The target is ribonuclease P protein component 4 from the TACK group.

Target sequence: MRSAVATVARERIDLLLNQAEEVLPKSRELSKRYVGLARKISKRTKVRIPREKKHYLCKKCGQPLLGKNARIRLRSPNSRIIISCLACGAIRRYPYRKRV

Starting antibody Fv, numbered sequentially along each chain: VH: DVQLQESGPSLVKPSQTLSLTCSVTGDSNYIEDWSWIRKFPGNRLEYMGYVSLPGETYYNPSLKSRISITRDTSKNQYYLDLNSVTTEDTATYYCANYRLNYWGQGTLVTVSA VL: DIVLTQSPATLSVTPGNSVSLSCRASQSVSNRLHWYQQKSHESPRLLIKFATLRASGIPSRFSGSGSGTDFTLSINSVETEDFGMYFCQQSNSRNFTFGGGTKLEIK

In silico complex, binder last:
Amino acid sequence: MRSAVATVARERIDLLLNQAEEVLPKSRELSKRYVGLARKISKRTKVRIPREKKHYLCKKCGQPLLGKNARIRLRSPNSRIIISCLACGAIRRYPYRKRV
Amino acid sequence: DVQLQESGPSLVKPSQTLSLTCSVTGDSNYIEDWSWIRKFPGNRLEYMGYVSLPGETYYNPSLKSRISITRDTSKNQYYLDLNSVTTEDTATYYCANYRLNYWGQGTLVTVSA
Amino acid sequence: DIVLTQSPATLSVTPGNSVSLSCRASQSVSNRLHWYQQKSHESPRLLIKFATLRASGIPSRFSGSGSGTDFTLSINSVETEDFGMYFCQQSNSRNFTFGGGTKLEIK
Repeated sequence: MRSAVATVARERIDLLLNQAEEVLPKSRELSKRYVGLARKISKRTKVRIPREKKHYLCKKCGQPLLGKNARIRLRSPNSRIIISCLACGAIRRYPYRKRV
Repeated sequence: DVQLQESGPSLVKPSQTLSLTCSVTGDSNYIEDWSWIRKFPGNRLEYMGYVSLPGETYYNPSLKSRISITRDTSKNQYYLDLNSVTTEDTATYYCANYRLNYWGQGTLVTVSA
Repeated sequence: DIVLTQSPATLSVTPGNSVSLSCRASQSVSNRLHWYQQKSHESPRLLIKFATLRASGIPSRFSGSGSGTDFTLSINSVETEDFGMYFCQQSNSRNFTFGGGTKLEIK
């Protein structure tokens, strides 16, 4: 059974993604490298990146969308959230509701 | 940094709806999912659920038929509605981010006739 | 639900001594086990994330170990500000669960 390999891979992915977030204020390039390593492990072992982490990573460059690494703006006519990755310029759009 | 503050009534009658607001201030330019947690008398903590940035929710199955978590991103406010409360819902209610590293101060809600 | 069992329920210690708090999961949670401190009249404070990583601003006397089902929080040379409740929490499922807590009190 490959569960021991999958367990080690998942733990390494979790630690690398945490380190990417921790190092981000000091070095965007080191942060990107940690995400890159986590993605390589994920691909090689077929262990998925946690679904809850995917919302916090830039789809294009992989940088964490935290703090000064992202800009969030609201576009009121269309009820859209606009997220810009300040590392590579990629843009994501989400719908939002003012209240349910 | 980020600051969270719960607000709402401190006393709710059985069968009514408990409604709380979480207000988020400070450097809150993050993409965040927001959670509600409660602490019962006797120090038992229960995760209630979260609402994501686009508005998707997850609810603790024990509360699924009674709970609603919503957000108004333009106001940086997040809401808890818990229907049909009983005295067993008496607890201190906290809002927090999904990572649970930012917590509000908590608000005690007593359910009593 | 994944049940987290903390032991002991209460731990009395003289300041300056070292202690270990146990958390055992009913099934594997990998390294997705986190530790919190809660003092009287305060909100929970994250101490350790992913079993072993100290959160920002947490003193080095706090450390965590374990993986799978058995986890330990260690406090080297307990200080008077360390007394209070300690909880473990798992994030291996979206239905996060907490342990029942360990009360750390002065001997």

Structures and outcomes here are computed rather than measured, with every binding verdict drawn from a predicted interface.

What happens when heavy p.Tyr30Phe is paired with light p.Leu53Ile? The design ranks about the same, so both changes are treated as tolerated but neither is kept. In CDR-H1, heavy Tyr30 rests against target Gly67, whereas Phe only grazes target Ile72. In CDR-L2, Ile retains the leucine's contact with target Leu15 but loses target Asn18. These small losses make little difference to the prediction.

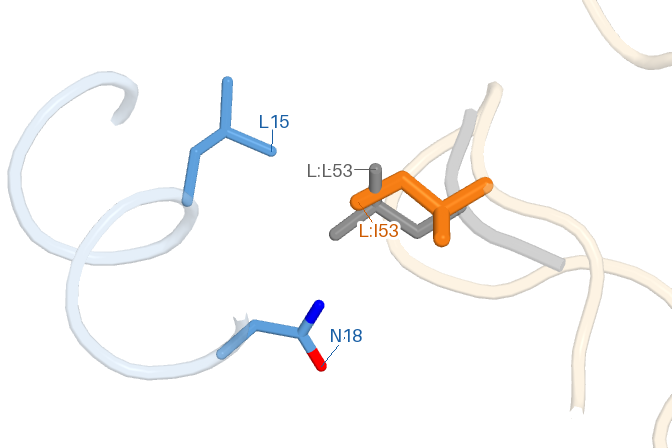
Light p.Leu53Ile beside target Leu15 and Asn18, with the old side chain gray, the new one orange and target residues blue. These views use one predicted model apiece and draw its polar contacts as dashes; the description keeps to bonds found in a majority of the models.

How does the starting design respond to heavy p.Glu32Tyr with light p.Ser30Arg? It comes out ahead in the prediction, and both changes carry forward. In CDR-L1, the longer Arg lies along target Thr7, Arg10 and Glu11, despite sharing the charge of Arg10. In CDR-H1, Glu only brushes target Tyr56, and Tyr makes no consistent contact in this model. Elsewhere, heavy Asn29 gains a hydrogen bond to the backbone of target Ala70, and light Arg32 a salt bridge to target Glu52. Neither change can be credited alone.

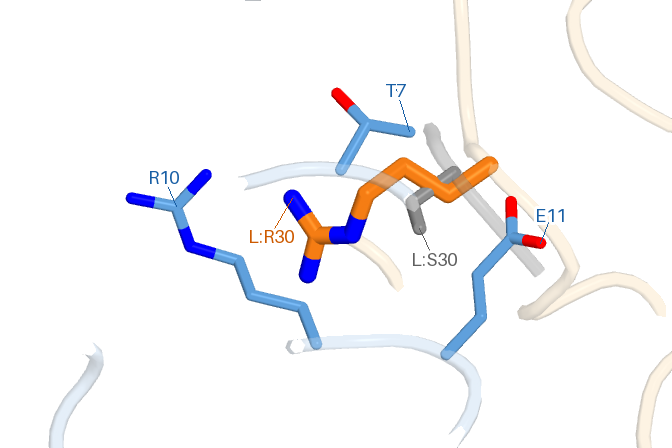
Light p.Ser30Arg with target Thr7, Arg10 and Glu11.

What do heavy p.Ile31Tyr and p.Leu53Tyr do to the best design so far? The variant ranks far worse, and no reliable binding arrangement emerges. Heavy Ile31 had nestled among target Tyr56, Leu65, Ile72 and Ile83, with heavy Leu53 of CDR-H2 lightly touching target Ile81 and Ile83. Two bulky rings may crowd this hydrophobic patch, but there are no dependable new contacts to check that against.

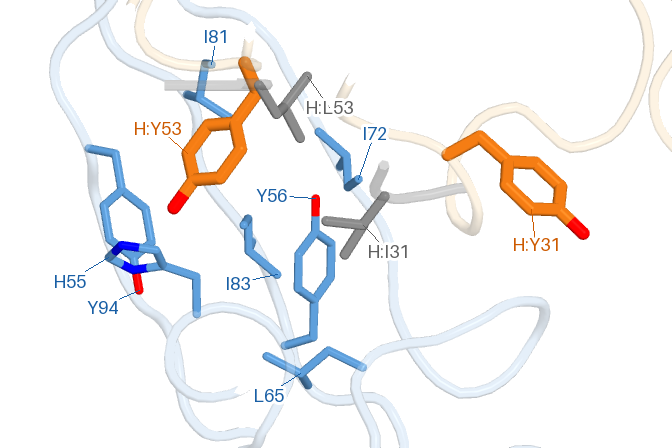
Heavy p.Ile31Tyr and p.Leu53Tyr near target Tyr56, Leu65, Ile72, Ile81 and Ile83.

How do heavy p.Leu53Phe and p.Pro54Ile fare together in CDR-H2? They are predicted to impair binding. Phe makes fuller contact than Leu, reaching target His55, Ile83 and Tyr94, and Ile sits against target Tyr94 as Pro did. A framework salt bridge from heavy Asp81 to target Arg99 disappears. Replacing the rigid proline might loosen the loop, but the local contacts do not explain the decline.

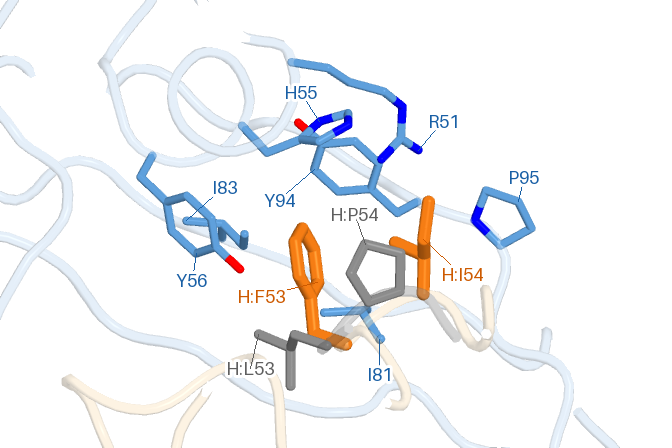
Heavy p.Leu53Phe and p.Pro54Ile with target His55, Ile83 and Tyr94.

What follows from heavy p.Pro54Gln plus light p.Lys49Glu? This pair comes out behind in the prediction. Gln preserves the contact with target Tyr94. In the light framework, Glu still hydrogen-bonds to target Asn18 but gives up the lysine's salt bridge to target Glu22. Heavy Arg99 takes over that partner, while light Arg32 loses target Glu52. Placing an acid near an acidic stretch of target helix plausibly costs something.

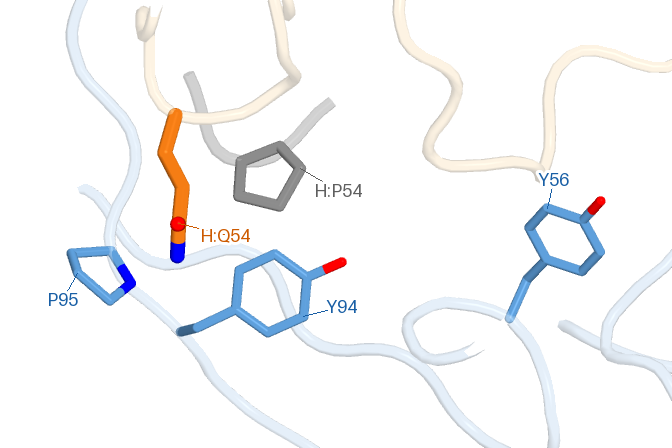
Heavy p.Pro54Gln near target Tyr56, Tyr94 and Pro95.

Where does heavy p.Leu53Trp with light p.Arg30Met land? It ranks worse than the best design so far. Trp spreads across target His55, Ile81, Ile83 and Tyr94. Met keeps the arginine's contacts with target Thr7, Arg10 and Glu11 without its positive charge. Both look reasonable locally, although light Arg32 again loses its bridge to target Glu52. More contact at heavy position 53 evidently does not guarantee a better prediction.

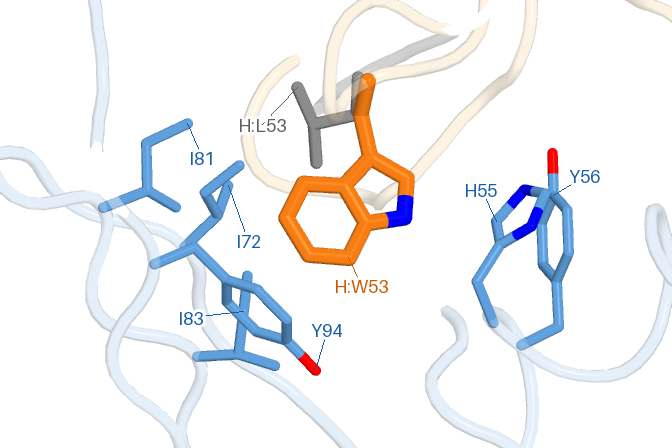
Heavy p.Leu53Trp with target His55, Ile81, Ile83 and Tyr94.

What if heavy p.Tyr30Phe is combined with light p.Leu53Tyr? The combination is predicted to be damaging. Heavy position 30 trades a faint contact with target Ile72 for one with target Leu66. Light Tyr53 retains target Leu15 but loses Asn18, and heavy Asn29 loses its bond to target Ala70. Since Phe was tolerated alongside light Ile53, suspicion falls on the tyrosine's bulk, though the background design has also changed.

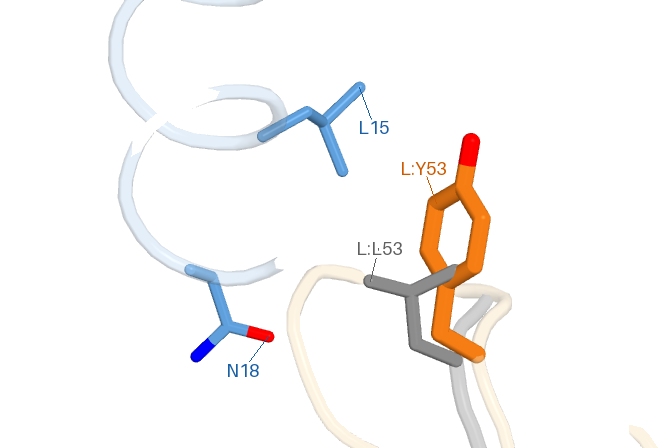
Light p.Leu53Tyr beside target Leu15 and Asn18.

What is the effect of heavy p.Asn29Trp and light p.Phe50Ser? The design falls far behind in the prediction, which cannot place it on the target with confidence. Heavy Asn29 had fitted against target Gly67 and Ala70, bonding to the latter's backbone. Light Phe50, in CDR-L2, had covered target Asp14 and Asn18. Trp may be too large for the first site, Ser too small for the second, or both.

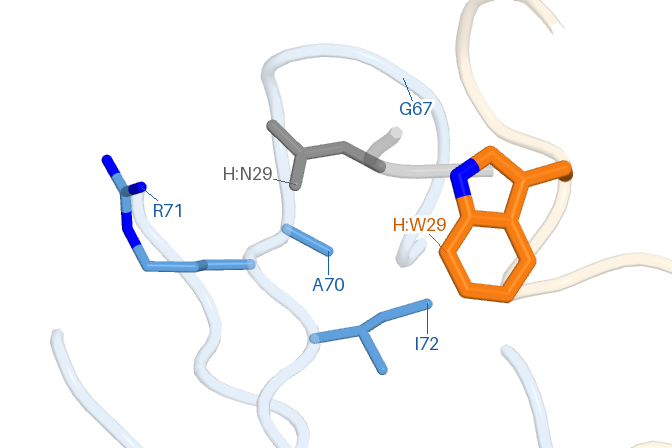
Heavy p.Asn29Trp, laid onto the earlier design's pose, near target Gly67, Ala70 and Ile72.

How does CDR-H2 take heavy p.Ser52Phe together with p.Pro54Trp? The pair is predicted to improve binding, and both changes join the best design so far. Ser had no consistent partner, while Phe just reaches target Glu52. Trp keeps the proline's contact with target Tyr94 and adds His55 and Tyr56. A broad ring plausibly suits this aromatic cluster, which Ile and Gln met only at Tyr94, although Phe may share the credit.

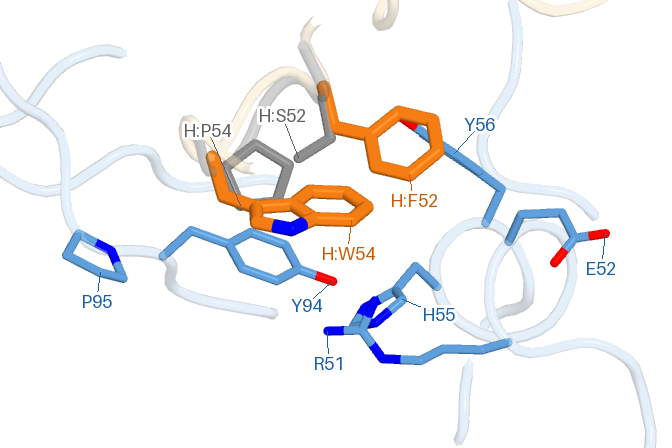
Heavy p.Ser52Phe and p.Pro54Trp with target Glu52, His55, Tyr56 and Tyr94.

What comes of heavy p.Asp27Asn and light p.Thr52Ala? They are predicted to be tolerated, leaving the ranking about level, and are not kept. Heavy Asp27 in CDR-H1 only skims target Gly67, as light Thr52 in CDR-L2 does target Leu15. Neither replacement holds a contact, which suggests that these edge positions contribute little.

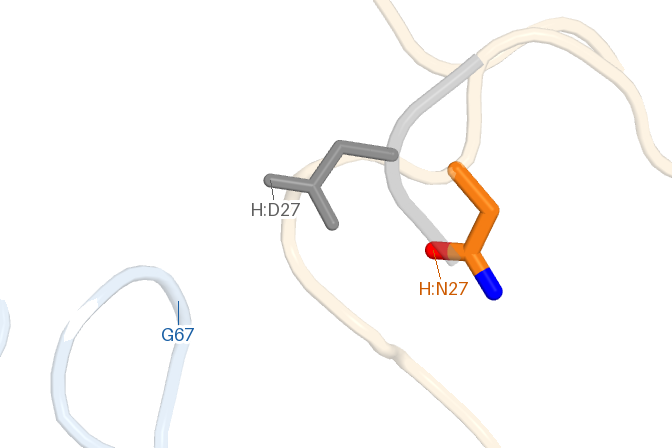
Heavy p.Asp27Asn near target Gly67.

What does the light chain make of p.Arg32Met with p.Leu53Phe? The variant ranks worse. Light Arg32, in CDR-L1, forms salt bridges with target Asp14 and Glu52, whereas neutral Met only grazes Asp14. Phe keeps target Leu15 and loses Asn18, but so did the tolerated Ile. The missing charge pairs are therefore a likely cause, with ring size a possible contributor.

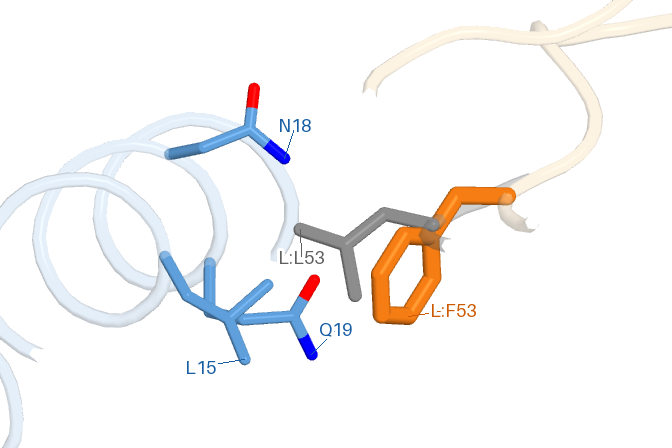
Light p.Leu53Phe near target Leu15, Asn18 and Gln19.

How do light p.Arg30Ser and p.Asn31Ile play out in CDR-L1? They are predicted to be advantageous, and both carry forward, restoring the original Ser30. Ser gives up the arginine's packing and only brushes target Glu11, but it removes a positive charge beside target Arg10. Ile exchanges a hydrogen bond to the backbone of target Glu11 for packing against Glu11 and Leu15. That hydrophobic contact may be the benefit. Light Arg32 now lies against target Arg10 and loses Glu52, so that salt bridge appears dispensable.

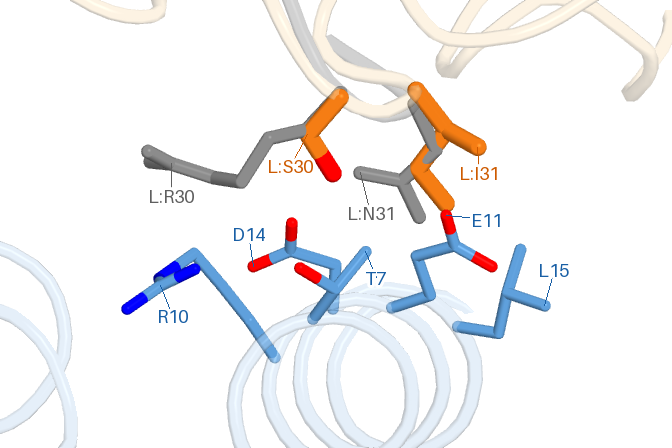
Light p.Arg30Ser and p.Asn31Ile with target Arg10, Glu11 and Leu15.

What happens with heavy p.Tyr32Glu and light p.Arg32Glu? The design ranks far worse. In the best design so far, heavy Tyr32 has settled against target Tyr56, Leu65, Leu66 and Ile72, with a hydrogen bond to the Leu65 backbone. Glu manages only a slight touch on Tyr56, though heavy Ile31 moves onto the patch. Light Glu32 forms salt bridges with target Arg10 and Lys53 but faces the like charge of target Asp14, the arginine's partner. Both the lost ring and the reversed charge could contribute.

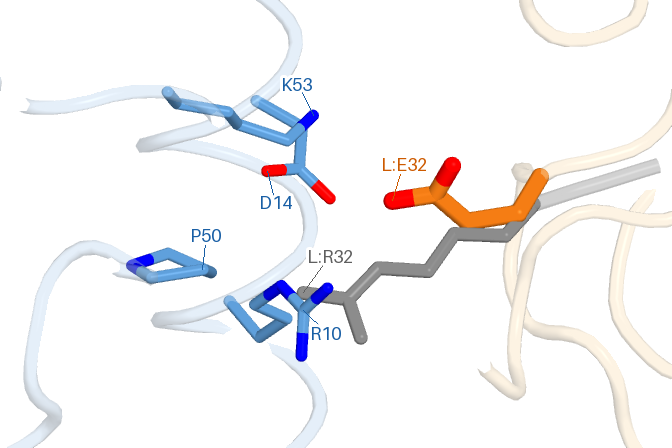
Light p.Arg32Glu among target Arg10, Asp14 and Lys53.

How much difference do heavy p.Asn29Leu and p.Arg99Met make? The prediction stays about level, and neither is kept. Leu swaps the asparagine's contact with target Gly67 for a faint one with target Ile72. In CDR-H3, Met loses the salt bridge to target Glu21 but also ends the like-charge encounter with target Lys53. Those effects may roughly cancel.

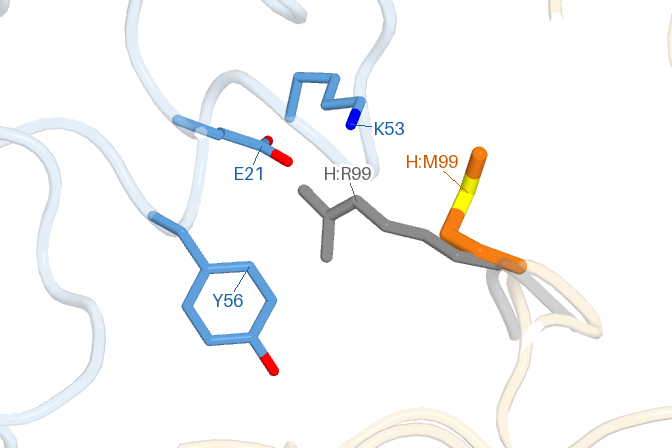
Heavy p.Arg99Met near target Glu21 and Lys53.

What about heavy p.Tyr32Trp alongside light p.Arg32Lys? They come out behind in the prediction. Trp covers much of the same patch and adds target Ile83, but loses Leu66 and the bond to the Leu65 backbone. Lys keeps the salt bridge to target Asp14 without packing against target Arg10. Preserving aromatic character and charge seems insufficient, perhaps because the exact shapes and the tyrosine's hydrogen bond matter.

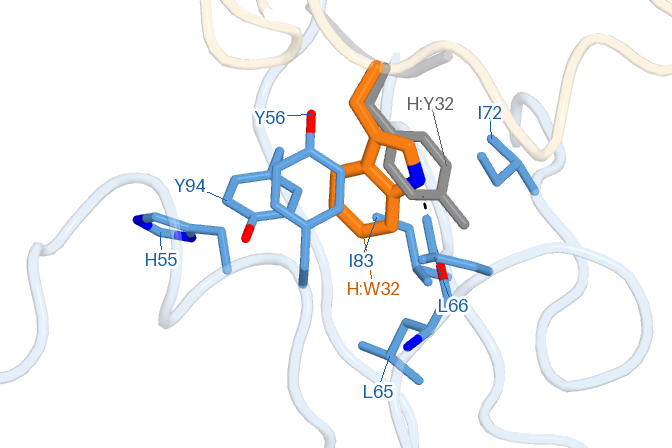
Heavy p.Tyr32Trp with target Tyr56, Leu65, Leu66, Ile72 and Ile83.

The best design overall comes from the trial of light p.Arg30Ser and p.Asn31Ile. It ranks far better than the start and has a confidently predicted interface. Its net changes are heavy p.Glu32Tyr, p.Ser52Phe and p.Pro54Trp, and light p.Asn31Ile.

Final design: VH: DVQLQESGPSLVKPSQTLSLTCSVTGDSNYIYDWSWIRKFPGNRLEYMGYVFLWGETYYNPSLKSRISITRDTSKNQYYLDLNSVTTEDTATYYCANYRLNYWGQGTLVTVSA VL: DIVLTQSPATLSVTPGNSVSLSCRASQSVSIRLHWYQQKSHESPRLLIKFATLRASGIPSRFSGSGSGTDFTLSINSVETEDFGMYFCQQSNSRNFTFGGGTKLEIK

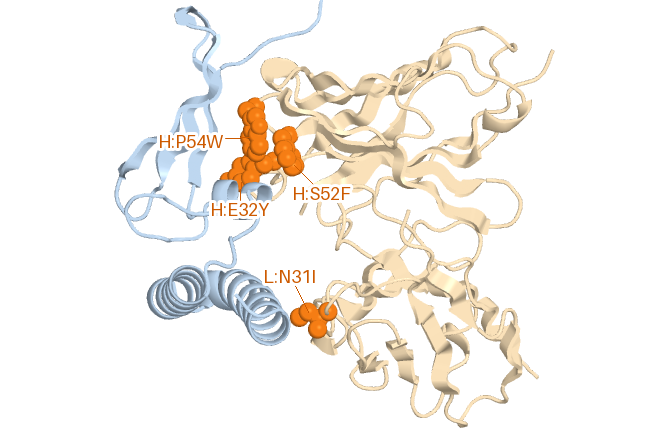
The whole final complex, with the target pale blue, the binder pale orange and side chains that differ from the start as orange spheres.

What does this target want from a binder? Changes were tested in pairs, so preferences at single positions remain inferences. On the heavy chain, the predictions favor Tyr32 on the hydrophobic patch around target Tyr56, Leu65, Leu66 and Ile72, where it also bonds to the backbone. They favor Trp54 against target His55 and Tyr94, Phe52 by target Glu52, and the smaller Leu53 against target Ile81 and Ile83.

On the light chain, they favor hydrophobic Ile31 and an aliphatic residue at 53 beside target Leu15, with Phe50 over target Asp14 and Asn18. Positive side chains suit the target's acids, with light Arg32 meeting Asp14 and light Lys49 meeting Glu22.

The predictions argue against aromatic rings at position 53 of either chain, acids at light 32 or 49, and any tested replacement of heavy Tyr32 or light Arg32. Bulky rings at heavy 29 or 31 and a small residue at light 50 also warrant caution, since each appears in a design with no reliable predicted complex.